# Swapping residues in a minibinder against a FixG domain

The target is the FixG C-terminal immunoglobulin-like domain-containing protein from a Cytophagales bacterium.

Target sequence: MVSLLLLRSDVETSILRTPGMTYQVREDGRISNLYNVSMLNKTTEELPLRLELVSPAGELSWVGDGISHVEQQASAEGTLFMIIDKQNLNPMKTEVEVAVYRGEELIETVKTNFMGPF

Starting binder sequence: DAIMLIVIRLIIGLEPIIYRMRQEIARLEREGSRAARRRARRLRRIIRILKSIIRALERFLKQYSRARRAAEEEEQQ

Backbone model:
Amino acid sequence: MVSLLLLRSDVETSILRTPGMTYQVREDGRISNLYNVSMLNKTTEELPLRLELVSPAGELSWVGDGISHVEQQASAEGTLFMIIDKQNLNPMKTEVEVAVYRGEELIETVKTNFMGPF
Amino acid sequence: DAIMLIVIRLIIGLEPIIYRMRQEIARLEREGSRAARRRARRLRRIIRILKSIIRALERFLKQYSRARRAAEEEEQQ
């Protein structure tokens, strides 16, 4: 019990596909999915936070300005596209892994699903 | 936020149209006739218009997002 509490992250990140949206085909042929992102800063200082797509190879693109900083003891919300070449997808569903960074420091990884073509 | 989702859906709807038009351009260029090349040029002009619309929608999303954050900051004072 105590060791699990010591392993808890200073930041909680939620990345979930936006309800009611399926996959989309971009103008360049890559596949995109839309995600709602929530980042909670549990610390007593403002944090500069950045997301990076680790697996599979691909791109993250914020809608609007996105989340770059989160105030102390607060949360921030954003919407982003994950953009992945079809060749890097499994049929229908692919698990993706997103890294959360504070500057250069990896502080957590988040797994979610990516919907693609058949 | 309903406004953001509506604008996002407009952008999403335009992207596959452009993709299909690019595929048609490639087919027309492989055909190579004068008529095919004229049609390909027309499609490229339409694509430029559609991309400018997407860029305008993206600019709107940035402005809207900033206005929402500014309003939220005022409420916290």

All structures and binding outcomes described here are computed predictions, not measurements.

## S65T

What happens when binder S65, in helix 2, becomes threonine?

The swap brings a predicted gain, and this candidate becomes the current lead. Serine only grazes target D65, whereas threonine also brushes target V63 and G64. Its extra methyl group may fit a little more snugly against this loop.

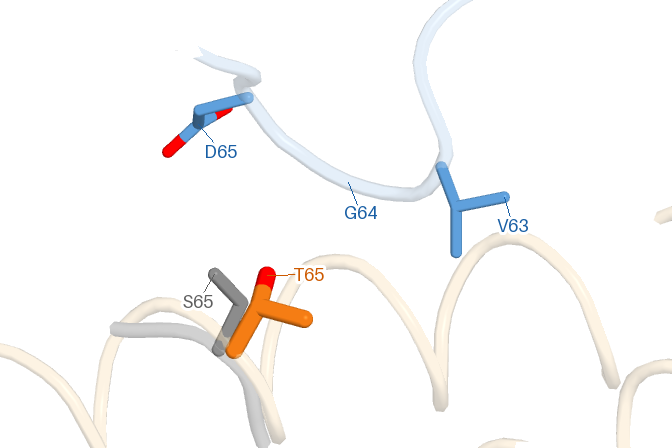
S65T is shown with the old side chain in gray, the new one in orange, and target V63, G64 and D65 in blue. Only one of the repeated predictions is pictured each time, with dashes for its possible hydrogen bonds; only those that persist from model to model count as bonds in the text.

## K62E

With T65 carried forward, how does K62E in helix 2 fare?

It ranks far lower. Binder K62 rests against target D65, and with glutamate there the binder has no reliable predicted placement. Repulsion between the acidic side chains is a plausible cause.

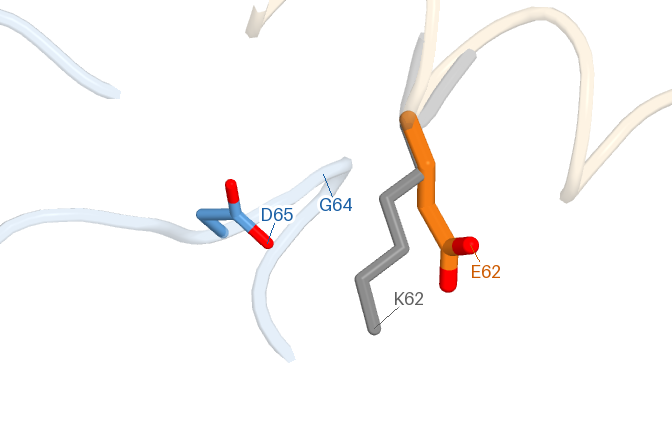
K62E is laid onto the earlier design's pose beside target G64 and D65.

## E15L

What does leucine do in place of binder E15, in helix 1?

The result is a large predicted loss. E15 lies against target R26 and hydrogen-bonds to the backbone of target E27. Leucine's side chain cannot form that bond, which may be why the candidate's pose becomes uncertain.

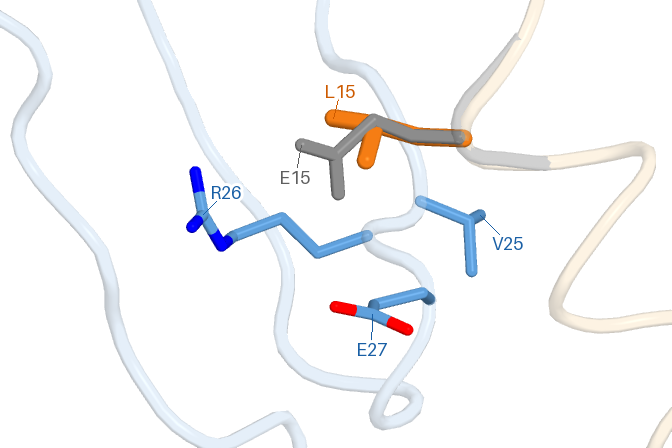
E15L is overlaid on the earlier pose with target V25, R26 and E27.

## P16F

How does the binder respond to P16F in helix 1?

The swap is predicted to be strongly deleterious. Binder P16 makes only glancing contact with target V25, and the phenylalanine candidate finds no dependable pose. The bulky ring might crowd the target, or removing proline might reshape the helix; the contacts do not settle it.

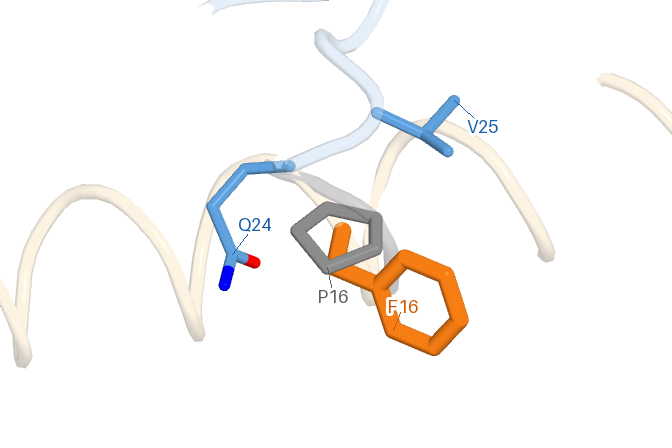
P16F is placed on the earlier pose near target Q24 and V25.

## R69I

What follows when binder R69, in helix 2, becomes isoleucine?

This candidate ranks far below the current lead. R69 donates a hydrogen bond to the backbone of target G66. Isoleucine's shorter, nonpolar side chain cannot, and losing that anchor may explain why no convincing complex emerges.

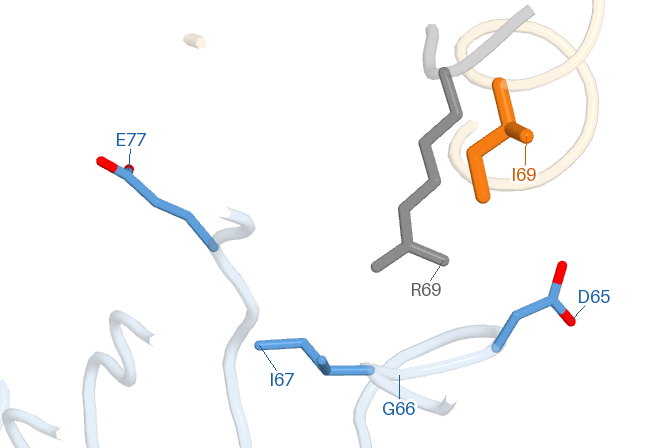
R69I appears with target D65, G66, I67 and E77.

## Y19R and K51Y

How do Y19R in helix 1 and K51Y in helix 2 fare together?

They produce a large predicted loss. Binder Y19 covers target V25, E27, D28 and G29, while binder K51 forms a salt bridge with target E27. The swaps remove the ring from one site and the charge from the other, leaving the pose unresolved. Either could be responsible.

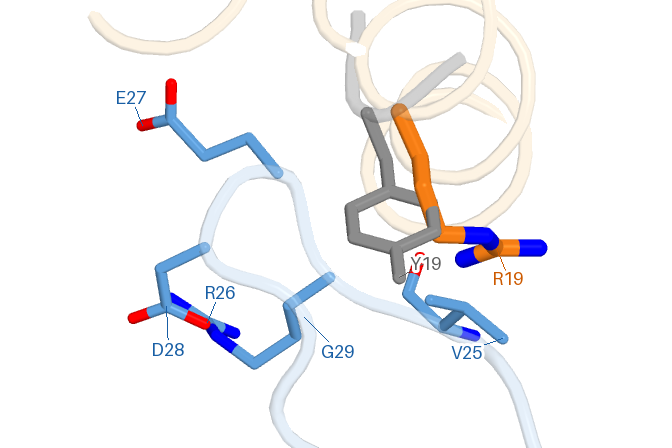
Y19R is laid onto the earlier pose with target V25, R26, E27, D28 and G29.

## L61I

Does it matter if binder L61, in helix 2, becomes its isomer isoleucine?

It does: the candidate ranks far lower. Both side chains sit against target V63, so the contacts do not explain the result. Isoleucine branches closer to the backbone and may suit this helix less well.

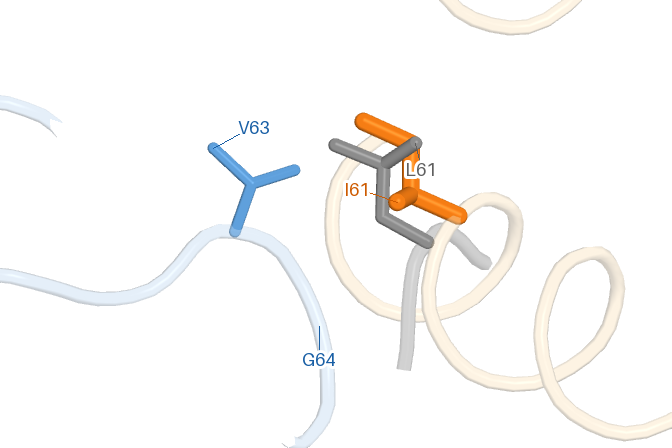
L61I is shown beside target V63 and G64.

## T65V and R69Q

What comes of pairing T65V with R69Q in helix 2?

The pair is predicted to be highly deleterious. Binder T65 skims target V63, G64 and D65, and R69 bonds to the backbone of target G66; after the swaps, no placement is trustworthy. Valine lacks the hydroxyl, and glutamine is shorter than arginine and uncharged, but their effects cannot be separated.

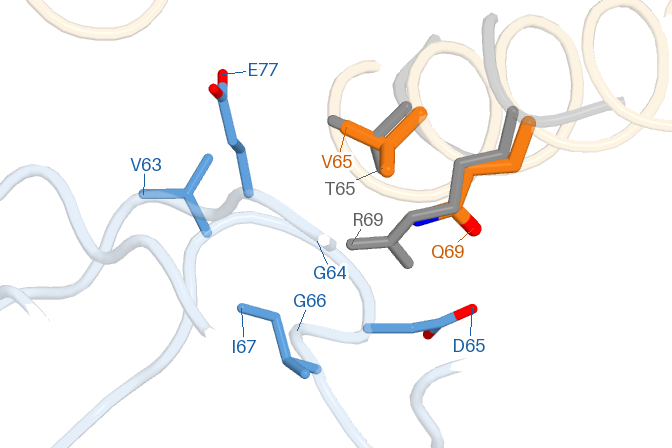
T65V and R69Q appear with target V63 through I67 and E77.

## I12H and L61F

Where does a candidate with I12H in helix 1 and L61F in helix 2 rank?

It ranks far lower. Binder I12 nestles against target Q24 and F81, and L61 against target V63, but the new candidate cannot be placed with confidence. Histidine's polarity, phenylalanine's bulk, or both may disturb this largely hydrophobic patch.

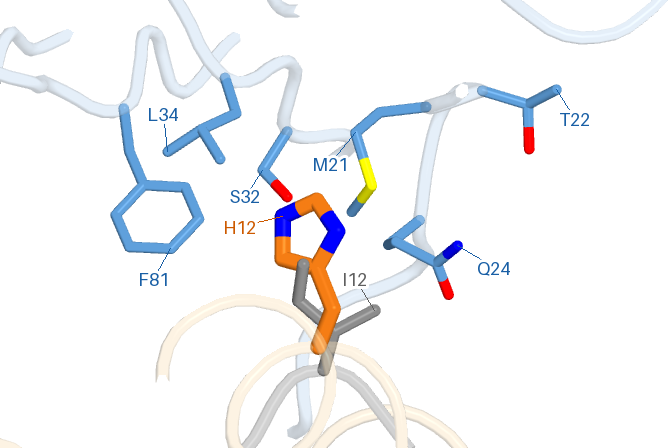
I12H is shown among target M21, T22, Q24, S32, L34 and F81.

## R69K

What changes when lysine stands in for binder R69?

There is a predicted loss, though a smaller one than with isoleucine. The hydrogen bond to the backbone of target G66 disappears, and lysine holds no lasting contact. Positive charge may help here, but arginine's reach and guanidinium group seem to matter too.

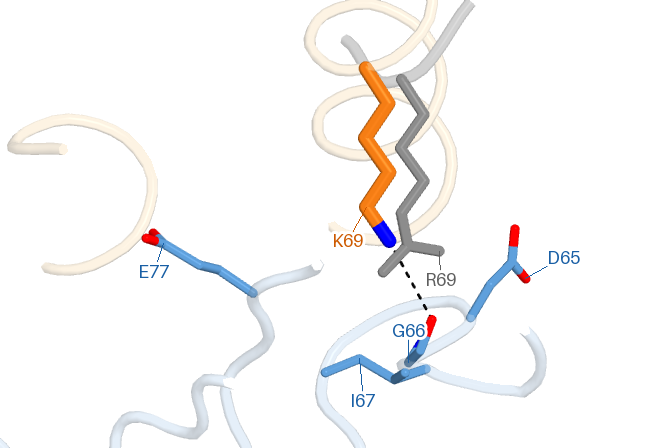
R69K is drawn with target D65, G66, I67 and E77.

## R22N

How does asparagine fare in place of binder R22, in helix 1?

The swap causes a large predicted loss. R22 forms a salt bridge with target E27, which asparagine scarcely reaches, and binder K51 also stops resting against that glutamate. The loss probably reflects a looser hold on E27 with nothing to compensate.

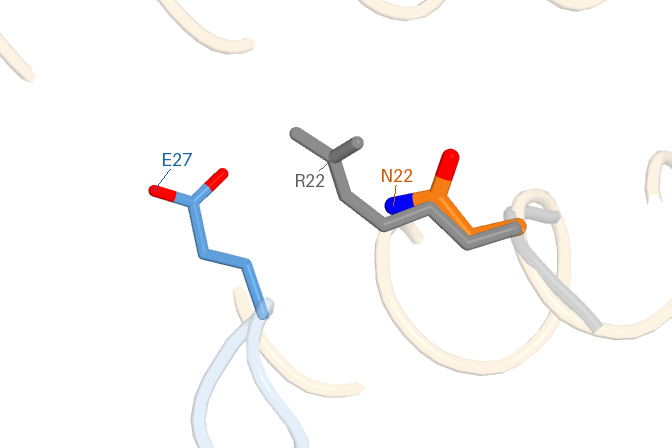
R22N is shown next to target E27.

## K62Y

What does tyrosine do at binder position 62?

K62Y ranks far below the current lead. Lysine's contact with target D65 gives way to an uncertain pose. Since both neutral tyrosine and acidic glutamate fare poorly, this site may favor a flexible, positive side chain.

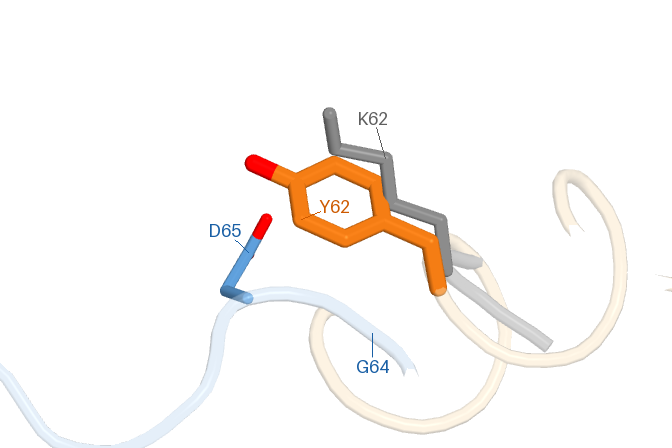
K62Y is overlaid on the earlier pose near target G64 and D65.

## R22L and R69P

What is the effect of combining R22L with R69P?

The combination is predicted to be strongly deleterious. It removes the groups that bridge to target E27 and bond to the backbone of target G66, and no reliable pose remains. Proline may also distort helix 2, though neither swap is tested alone.

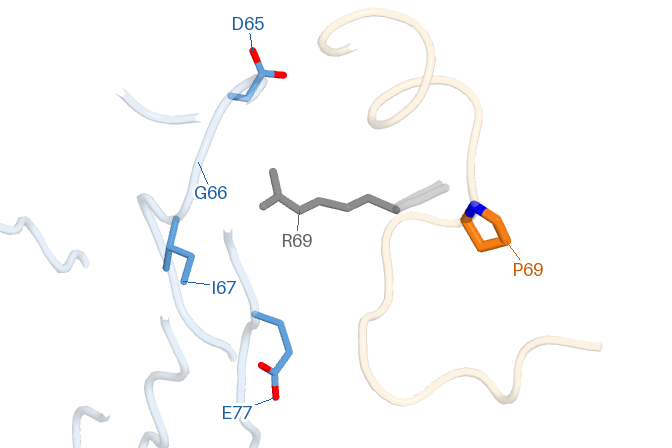
R69P is laid onto the earlier pose with target D65, G66, I67 and E77.

## E15D

What happens when binder E15 is shortened to aspartate?

A large predicted loss follows. Glutamate reaches target R26 and the backbone of target E27, whereas the aspartate candidate has no settled placement. The charge is unchanged, which suggests that length matters here.

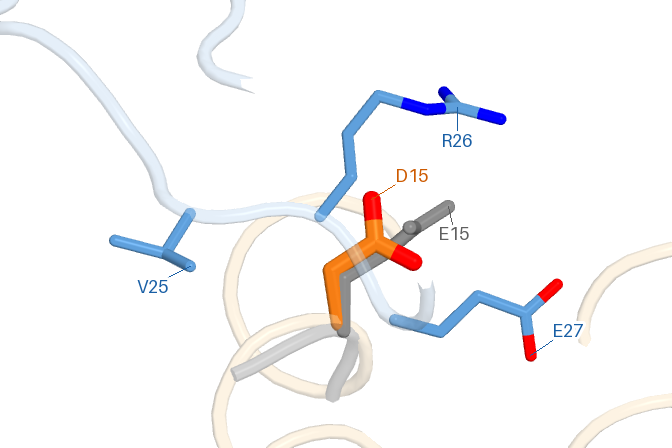
E15D appears beside target V25, R26 and E27.

## E72R and E73R

How do E72R and E73R, near the end of helix 2, affect the binder?

They bring a large predicted gain and join T65 in the current lead. Neither glutamate contacts the target consistently, nor does the new R72, while R73 just grazes target E71. Nearby, binder R69 gains a hydrogen bond to the backbone of target D65.

Reversing these charges may make the helix a better electrostatic match for acidic target D65, E71 and E77. The credit belongs to the pair, since neither swap is isolated.

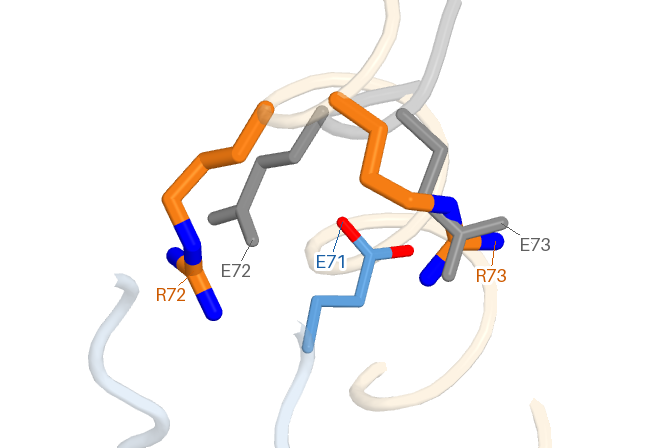
E72R and E73R are shown with target E71.

## I12N and R69K

On this background, how does I12N fare alongside R69K?

The candidate ranks far lower. Binder N12 still meets target Q24 but loses target F81. In the current lead, R69 hydrogen-bonds to the backbone at target D65, G66 and E77 and forms a salt bridge with D65; lysine keeps only the G66 bond. Binder T65 also loses its bond to the backbone of target D65.

New contacts arise from binder M4 to target T79, binder I8 to target F81, and binder R9 to the backbone of target G20, but they apparently do not compensate. Both swaps may contribute to the loss.

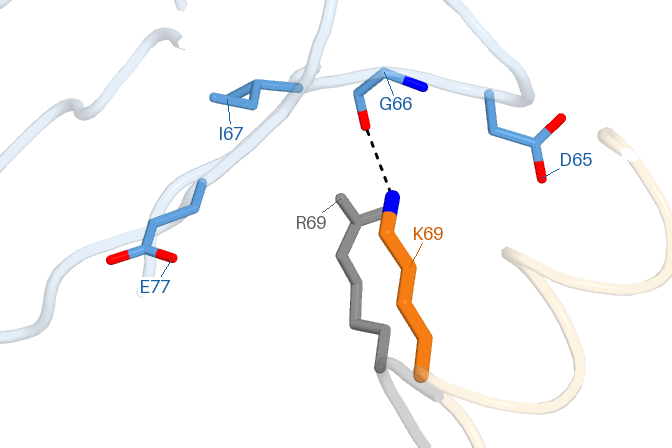
R69K is shown among target D65, G66, I67 and E77.

## E15R

What does arginine do in place of binder E15?

The swap is predicted to be beneficial and is kept. In the preceding lead, E15 lies against target R26 and E27 and bonds to the E27 backbone, but sits close to that residue's negative charge. Arginine touches the same residues and trades the backbone bond for a salt bridge with E27. Binder R73 also gains a salt bridge with target E71.

These gains seem to outweigh the costs: R15 approaches positive target R26, binder R22 and K51 lose their bridges to target E27, and K51 no longer rests against it. Given the leucine and aspartate results, position 15 appears to favor a long side chain with a polar tip.

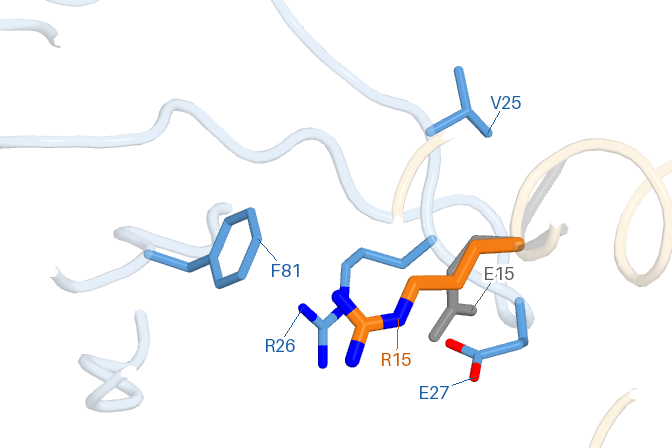
E15R is drawn with target V25, R26, E27 and F81.

## The resulting design

The best candidate overall carries E15R, S65T, E72R and E73R. It ranks far higher than the starting binder, and its interface is predicted with confidence.

Final sequence: DAIMLIVIRLIIGLRPIIYRMRQEIARLEREGSRAARRRARRLRRIIRILKSIIRALERFLKQYTRARRAARREEQQ

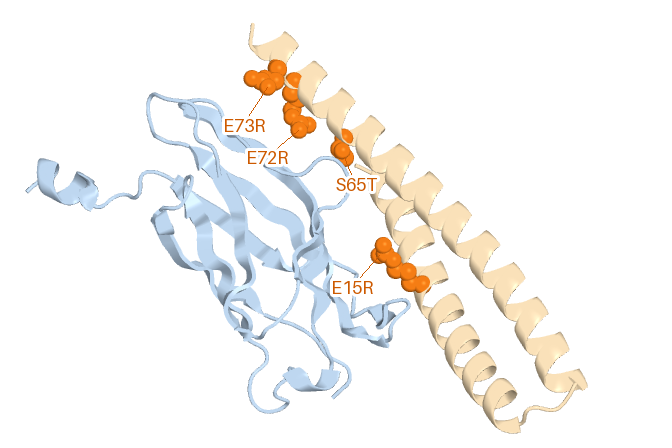
The whole final complex shows the target in pale blue and the binder in pale orange, with the E15R, S65T, E72R and E73R side chains as orange spheres.

## What this target wants from a binder

The predictions favor a hydrophobic center flanked by long, positive side chains. In the center, binder I8 meets target L34 and V63, and binder I12 meets target M21, Q24 and F81. Binder R9 also leans on M21. Leucine is preferred to isoleucine at binder position 61.

Around target E27, the favored arrangement has binder R15 supplying a salt bridge, I18 alongside, and the Y19 ring spread over the neighboring turn. Positions 12 and 19 are changed only in pairs, and 8, 9 and 18 never, so their individual needs are less certain.

Along the target's G64 to G66 loop, the predictions favor binder K62, a T65 that can hydrogen-bond, and R69 for its backbone bonds. The untested binder R66 adds a salt bridge to target D65. Arginines at binder positions 72 and 73 are favored together, with R73 reaching target E71.

The predictions argue against keeping the acidic pair at binder positions 72 and 73, placing glutamate or tyrosine at 62, using leucine or aspartate at 15, or putting phenylalanine at 16. They also disfavor replacing R69, even with lysine, and removing a salt bridge to target E27 without supplying another.